# Nanobody design against a YbjN domain-containing protein from Avibacterium

The site on this Avibacterium YbjN domain-containing protein is built from β-strands, with aromatic and aliphatic side chains lying among lysines and small polar groups. A binder has to cover the greasy parts closely without stranding the polar ones away from water.

Target sequence: MSNQYTAIELKETLLDQGYREVYIFNEDLVVVKAYGRTYLLGLYPDGDIQILYMLKENSPFSLSKINELNSDYRNASFFTGKDDENTLIVQFTITGLGEKLTPRKVVEGLERADAILRSVDFDDLLD

Starting nanobody (VHH): QVQLQESGGGLVQAGGSLRLSCAASGNINIGLDAGWYRQAPGKEREFVAAILWNGKTYYADSVKGRFTISRDNAKNTVYLQMNSLKPEDTAVYYCASEFFDYWGQGTQVTVSS

A model of the two together, with the target as the first chain:
């Protein structure tokens, strides 16, 4: 009785929901290529699923602009890579709050991640 | 014209060691991720090892303690050090990067008993 998806279960769920490119990276990570982007879905023991998106640029991101951006979104976190200010990491977490996430909730999480990313002017975040 | 190129495969006796290299063309960002996968005849391709942007490494249970993945970002190259090789490690080894967008051609590793 676990709220955690296995990587195989999550892949099967997303394929059933119409995603076409879903790959198992390892037992804790699933890769989804959708909406013109590559997302990493991290599986956590409490049933939460973390969605990660990474963007590499040729110049550093501005930490002050990232800080301002974070205040605009309640469902996303933006930060630079460890020792790599040219990489922006965007994190979204889908929480079941003590219940296993339904397939609909997983899809809605990905759709929300896509919508948020489409609303961000990434070039404006560069130093 | 090869975007990821593996090298270092070959024939080795059980208990021996090999080091695989995967050289990436400059447009491939191995700093996001790089990984090794293997396929033995008649079997599905399986995960071996990966290294992510934050430096975290992951290994299949069958290779933990024997294989080590590493990355040299300056050389745009990822490595797989394989120690204590067993006949069941015999496979074609592939490197991949940018979350499966790029794959190498593969290098044969054969471990004789």

Residues are numbered sequentially along each chain, not by an antibody scheme. All structures and all shifts in binding were computed, and none was checked by experiment. The starting nanobody, which had no reliable docked pose, served as the first lead.

## 1. A50F and F100Y

Together, A50F in CDR2 and F100Y in CDR3 came out behind in the prediction. One enlarged a small side chain and the other added a hydroxyl to a ring. Neither design docked convincingly, so no contacts explained the loss, and both edits were dropped.

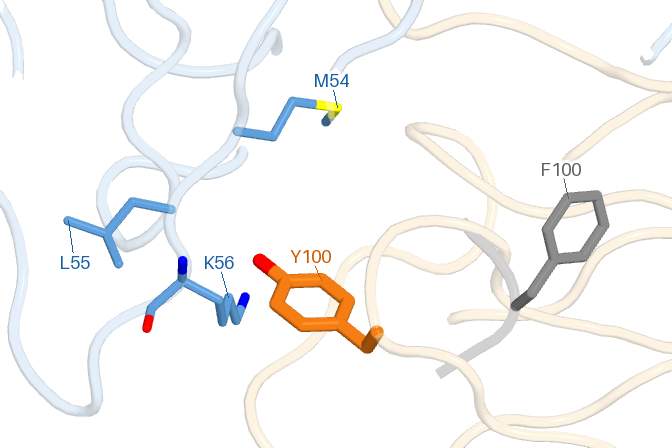
F100Y near target M54, L55 and K56, with the old binder laid onto the new pose, the old side chain gray, the new one orange and target residues blue. Throughout, dashed lines are the polar contacts of just the one model drawn; only those that persist from model to model count as bonds in the text.

## 2. F100T

F100T was expected to hurt. It exchanged the CDR3 ring for a small polar side chain, but the pose remained uncertain and offered no explanation. The starting sequence stayed in the lead.

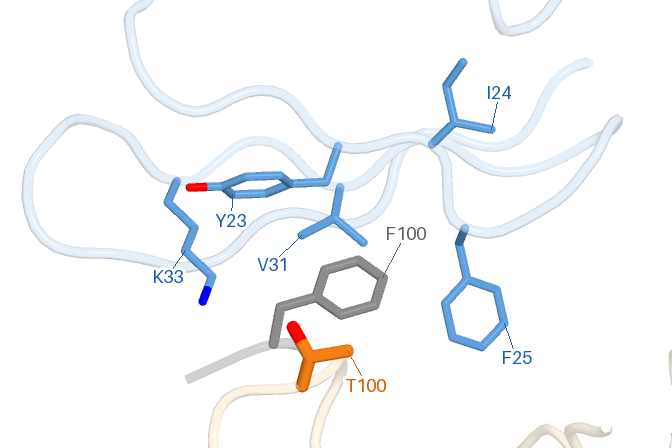
F100T with target Y23, I24, F25, V31 and K33.

## 3. N29V and A50L

The pairing of N29V in CDR1 with A50L in CDR2 also fell behind in the prediction. The added hydrophobic surface brought no settled pose, and neither edit could be blamed alone. Both were discarded.

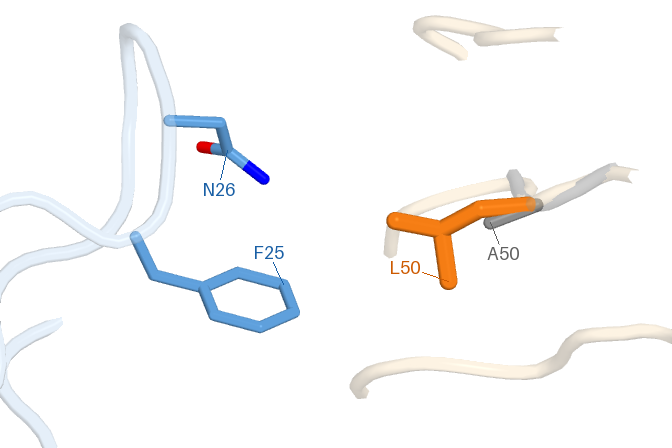
A50L near target F25 and N26, with the old binder laid onto the new pose.

## 4. Y58F

Y58F left predicted binding about level. Removing this CDR2 hydroxyl from a nanobody with no dependable pose revealed little about its role, and the tyrosine was retained.

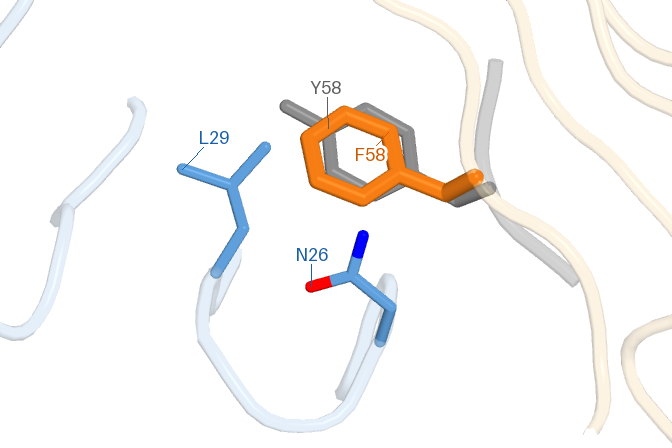
Y58F with target N26 and L29.

## 5. F100W

F100W came out ahead in the prediction. Where there had been no trustworthy pose, the binder's W100 now rested against target Y23 and F25. An indole offers a broader flat face than a phenyl ring, which plausibly helped seat CDR3 on these aromatics. This design became the current lead.

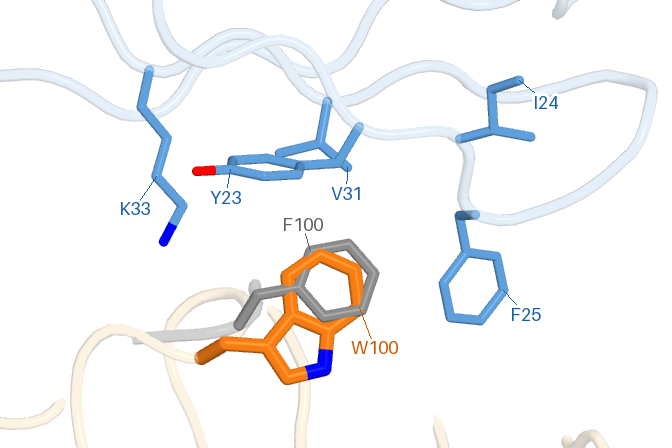
F100W with target Y23, I24, F25, V31 and K33.

## 6. W100I

W100I was expected to hurt badly. The tryptophan had lain against target Y23 and F25, whereas isoleucine left the nanobody without a clear pose. Hydrophobicity alone apparently could not replace the wide ring system, so W100 stayed.

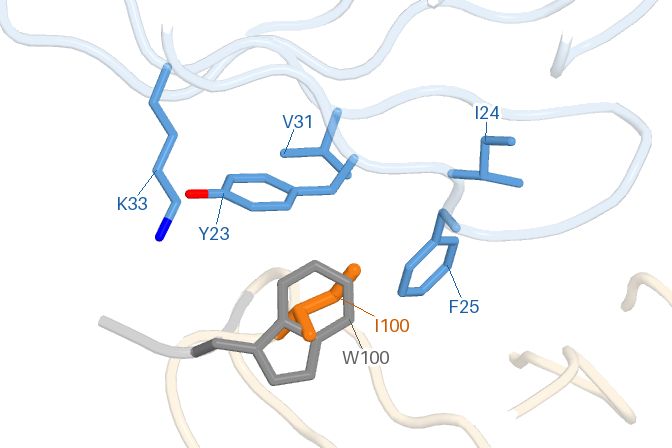
W100I with target Y23, I24, F25, V31 and K33.

## 7. D101E

The prediction put D101E behind the current lead. Both acids at this CDR3 position formed a salt bridge with target K33, so the contacts did not account for the difference. Glutamate's extra flexibility may have made the same pairing costlier. Aspartate was kept.

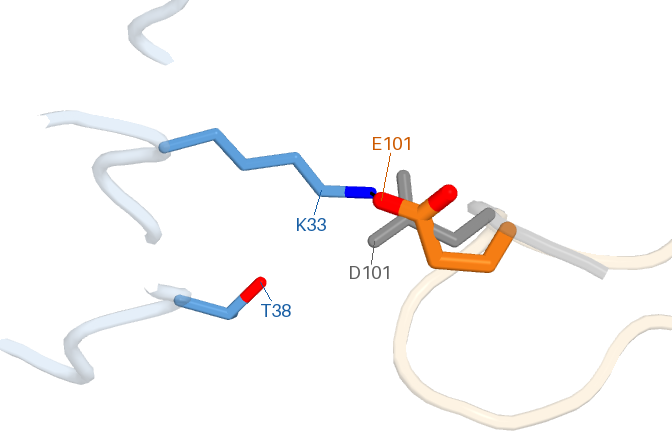
D101E with target K33 and T38.

## 8. L32I

L32I, in CDR1, was expected to help. Leucine and isoleucine both touched target M54, so the gain came without a new partner. Branching nearer the backbone may have improved the fit or steadied the loop. The edit joined W100 in the current lead.

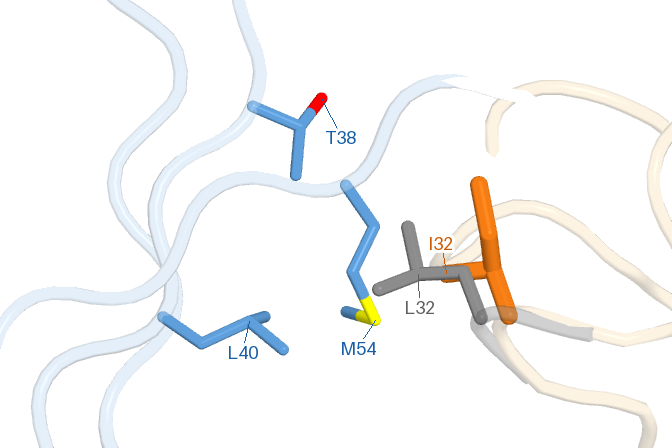
L32I with target T38, L40 and M54.

## 9. W53I and F99L

Combining W53I with F99L put the design far behind in the prediction. In CDR2, W53 had covered target L29, L40, L52 and M54. In CDR3, F99 had sat against target F25, V31, T38 and L40, with a backbone hydrogen bond to K33.

With both rings replaced by smaller aliphatic groups, no reliable pose remained. Lost hydrophobic coverage was a likely cause, though the two effects could not be separated. Neither edit was kept.

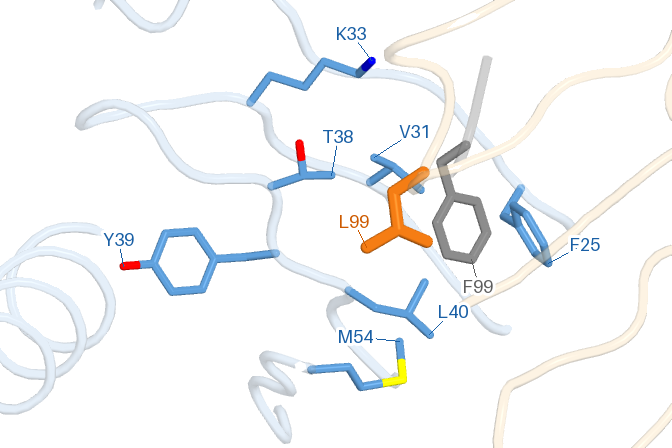
F99L with target F25, V31, K33, T38, Y39, L40 and M54.

## 10. N54D and F99W

N54D and F99W together came out ahead in the prediction. Binder position 54, in CDR2, made no lasting target contact as either residue. W99 kept the phenylalanine's packing against target F25, V31, T38 and L40, and its backbone hydrogen bond to K33.

The larger ring may have filled that patch better, but the added charge could also have contributed. Both edits entered the current lead.

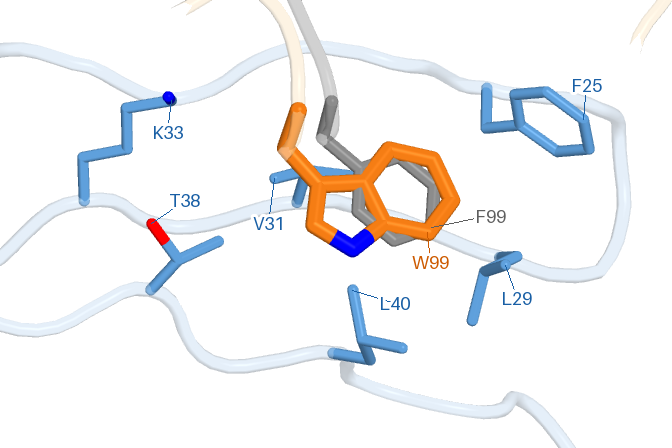
F99W with target F25, L29, V31, K33, T38 and L40.

## 11. W100Y

A large predicted loss followed W100Y. In the current lead, W100 spanned target Y23, F25 and V31, while the tyrosine variant could not be placed with confidence. A single ring seemed a poor substitute for the indole, consistent with the earlier advantage over phenylalanine. The edit was dropped.

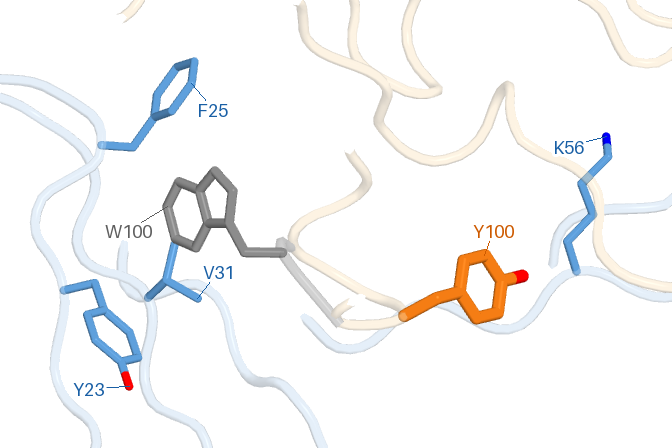
W100Y near target Y23, F25, V31 and K56, with the variant laid onto the earlier design's pose.

## 12. L52G

L52G was expected to hurt severely. The binder's L52, in CDR2, had leaned on target F25, and the glycine variant had no well-defined pose. Glycine removes the side chain and frees the backbone, so both packing and loop shape may have suffered. Leucine remained.

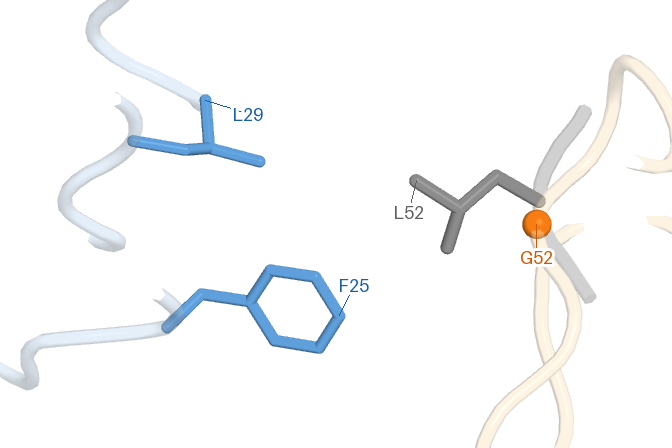
Binder edit L52G with target F25 and L29.

## 13. Y58H and W100V

Y58H with W100V finished far behind in the prediction. Binder Y58 had contacted target F25, and W100 had covered Y23, F25 and V31, but the variant lost its dependable pose. The other replacements of W100 suggested that valine could explain much of this, leaving the effect of histidine unknown. Both edits were set aside.

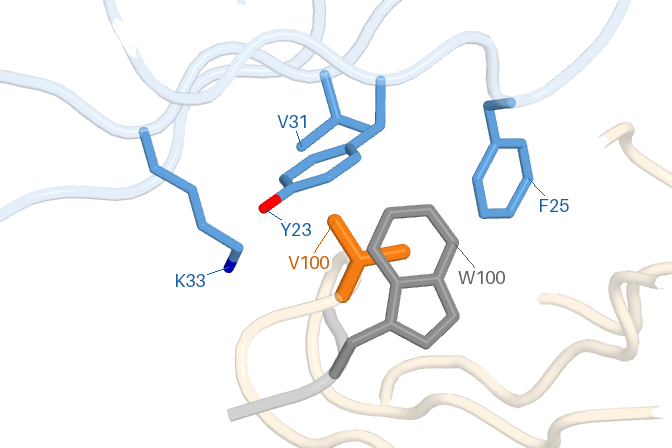
W100V with target Y23, F25, V31 and K33.

## 14. I32K

I32K was expected to hurt. Like isoleucine, lysine packed against target M54, and it added a hydrogen bond to that residue's backbone. The bond may not have repaid the cost of restraining a long, charged side chain beside a hydrophobic surface. The current lead kept I32.

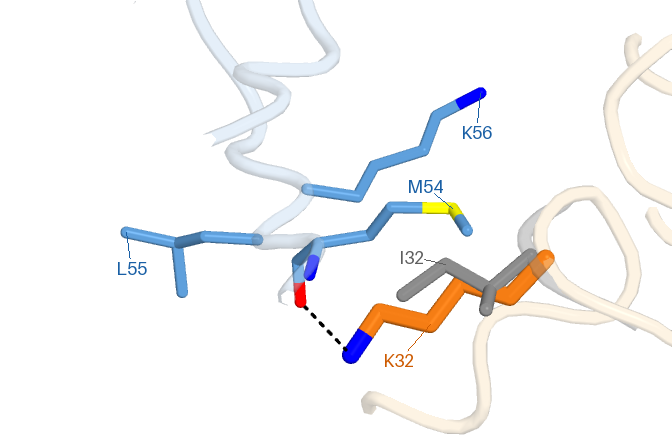
I32K with target M54, L55 and K56.

## 15. G26D and E98D

The prediction placed G26D and E98D, made together, ahead. CDR1 position 26 had no persistent target contact before or after. In CDR3, E98 had made a backbone hydrogen bond to target K33, whereas D98 only grazed that residue.

These contacts did not explain the gain, and neither edit was tried alone. Both were carried into the current lead.

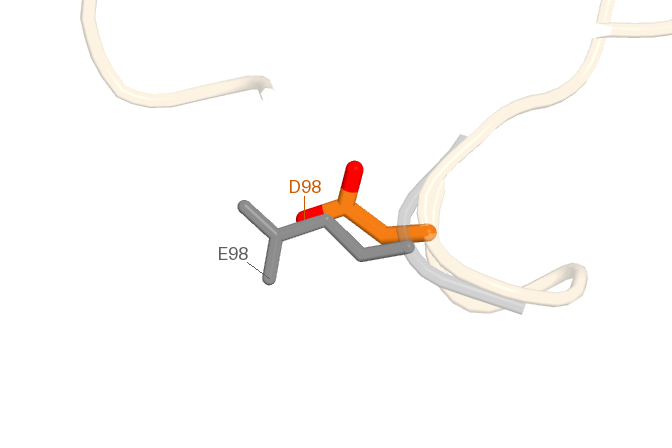
E98D, with no target residue close enough to be drawn.

## 16. D33F

D33F made little difference to predicted binding. The binder's D33, in CDR1, had no regular target contact. Phenylalanine reached target F25, and binder W99 additionally met target L29. The extra packing brought no clear benefit, perhaps because F25 was already well covered, and D33 stayed.

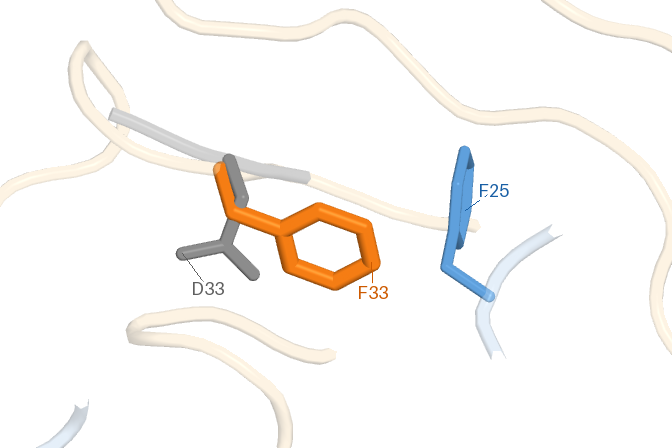
D33F with target F25.

## 17. W99F and W100Y

W99F and W100Y together were expected to hurt greatly. F99 retained target V31, T38 and L40 and the backbone hydrogen bond to K33, but lost F25. Y100 kept target Y23 while giving up F25 and V31.

A pose survived, yet neither smaller ring reached F25, a plausible reason for the drop. W100Y alone had already been very costly, so the share due to W99F was unclear. Both tryptophans were retained.

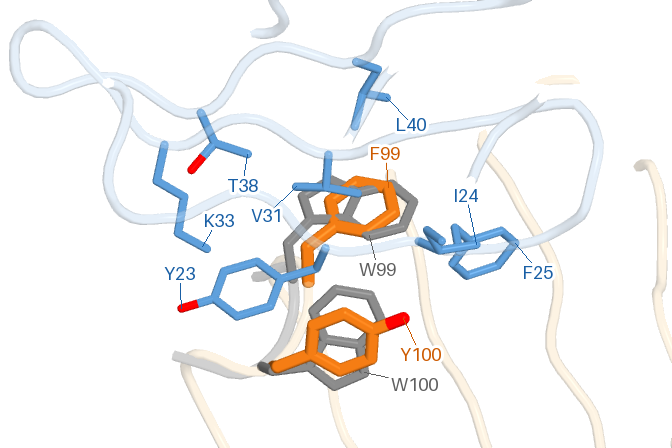
W99F and W100Y with target Y23, I24, F25, V31, K33, T38 and L40.

## The final design

The best design overall was design 15, which carried G26D, L32I, N54D, E98D, F99W and F100W. It came out far ahead of the start in the prediction, with a confidently modelled interface.

Final sequence: QVQLQESGGGLVQAGGSLRLSCAASDNINIGIDAGWYRQAPGKEREFVAAILWDGKTYYADSVKGRFTISRDNAKNTVYLQMNSLKPEDTAVYYCASDWWDYWGQGTQVTVSS

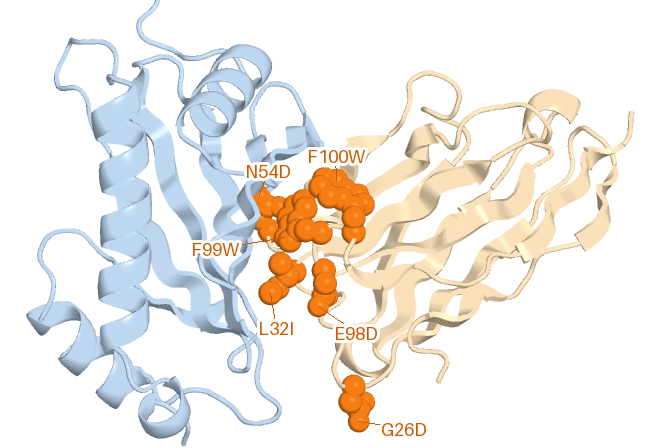
The whole final complex, with the target pale blue, the binder pale orange and side chains that differ from the start as orange spheres.

## What this target wants from a binder

The predictions favored broad aromatic side chains in CDR3. The clearest case was binder W100, over target Y23, F25 and V31, where every alternative tried belonged to a poorer design. Beside it, W99 covered target F25, V31, T38 and L40 and made a backbone hydrogen bond to K33, though its advantage over phenylalanine was never isolated. At binder position 101, aspartate was preferred to glutamate for the salt bridge with target K33.

In CDR2, binder A50, L52 and Y58 gathered around target F25, and the leucine side chain appeared especially worth keeping. Binder W53 covered target L40, L52 and M54, although it was only replaced alongside another edit. In CDR1, isoleucine at position 32 suited target M54 better than leucine or lysine, and binder N29 rested on target K56. The aspartates at binder positions 26, 54 and 98 arrived in paired edits and had no clear interface role.

The predictions argued against shrinking the interface tryptophans, removing the side chain at binder position 52, or putting lysine at position 32. They also gave no reason to pursue contacts for their own sake, since neither an extra hydrogen bond to target M54 nor another ring on target F25 improved the computed binding.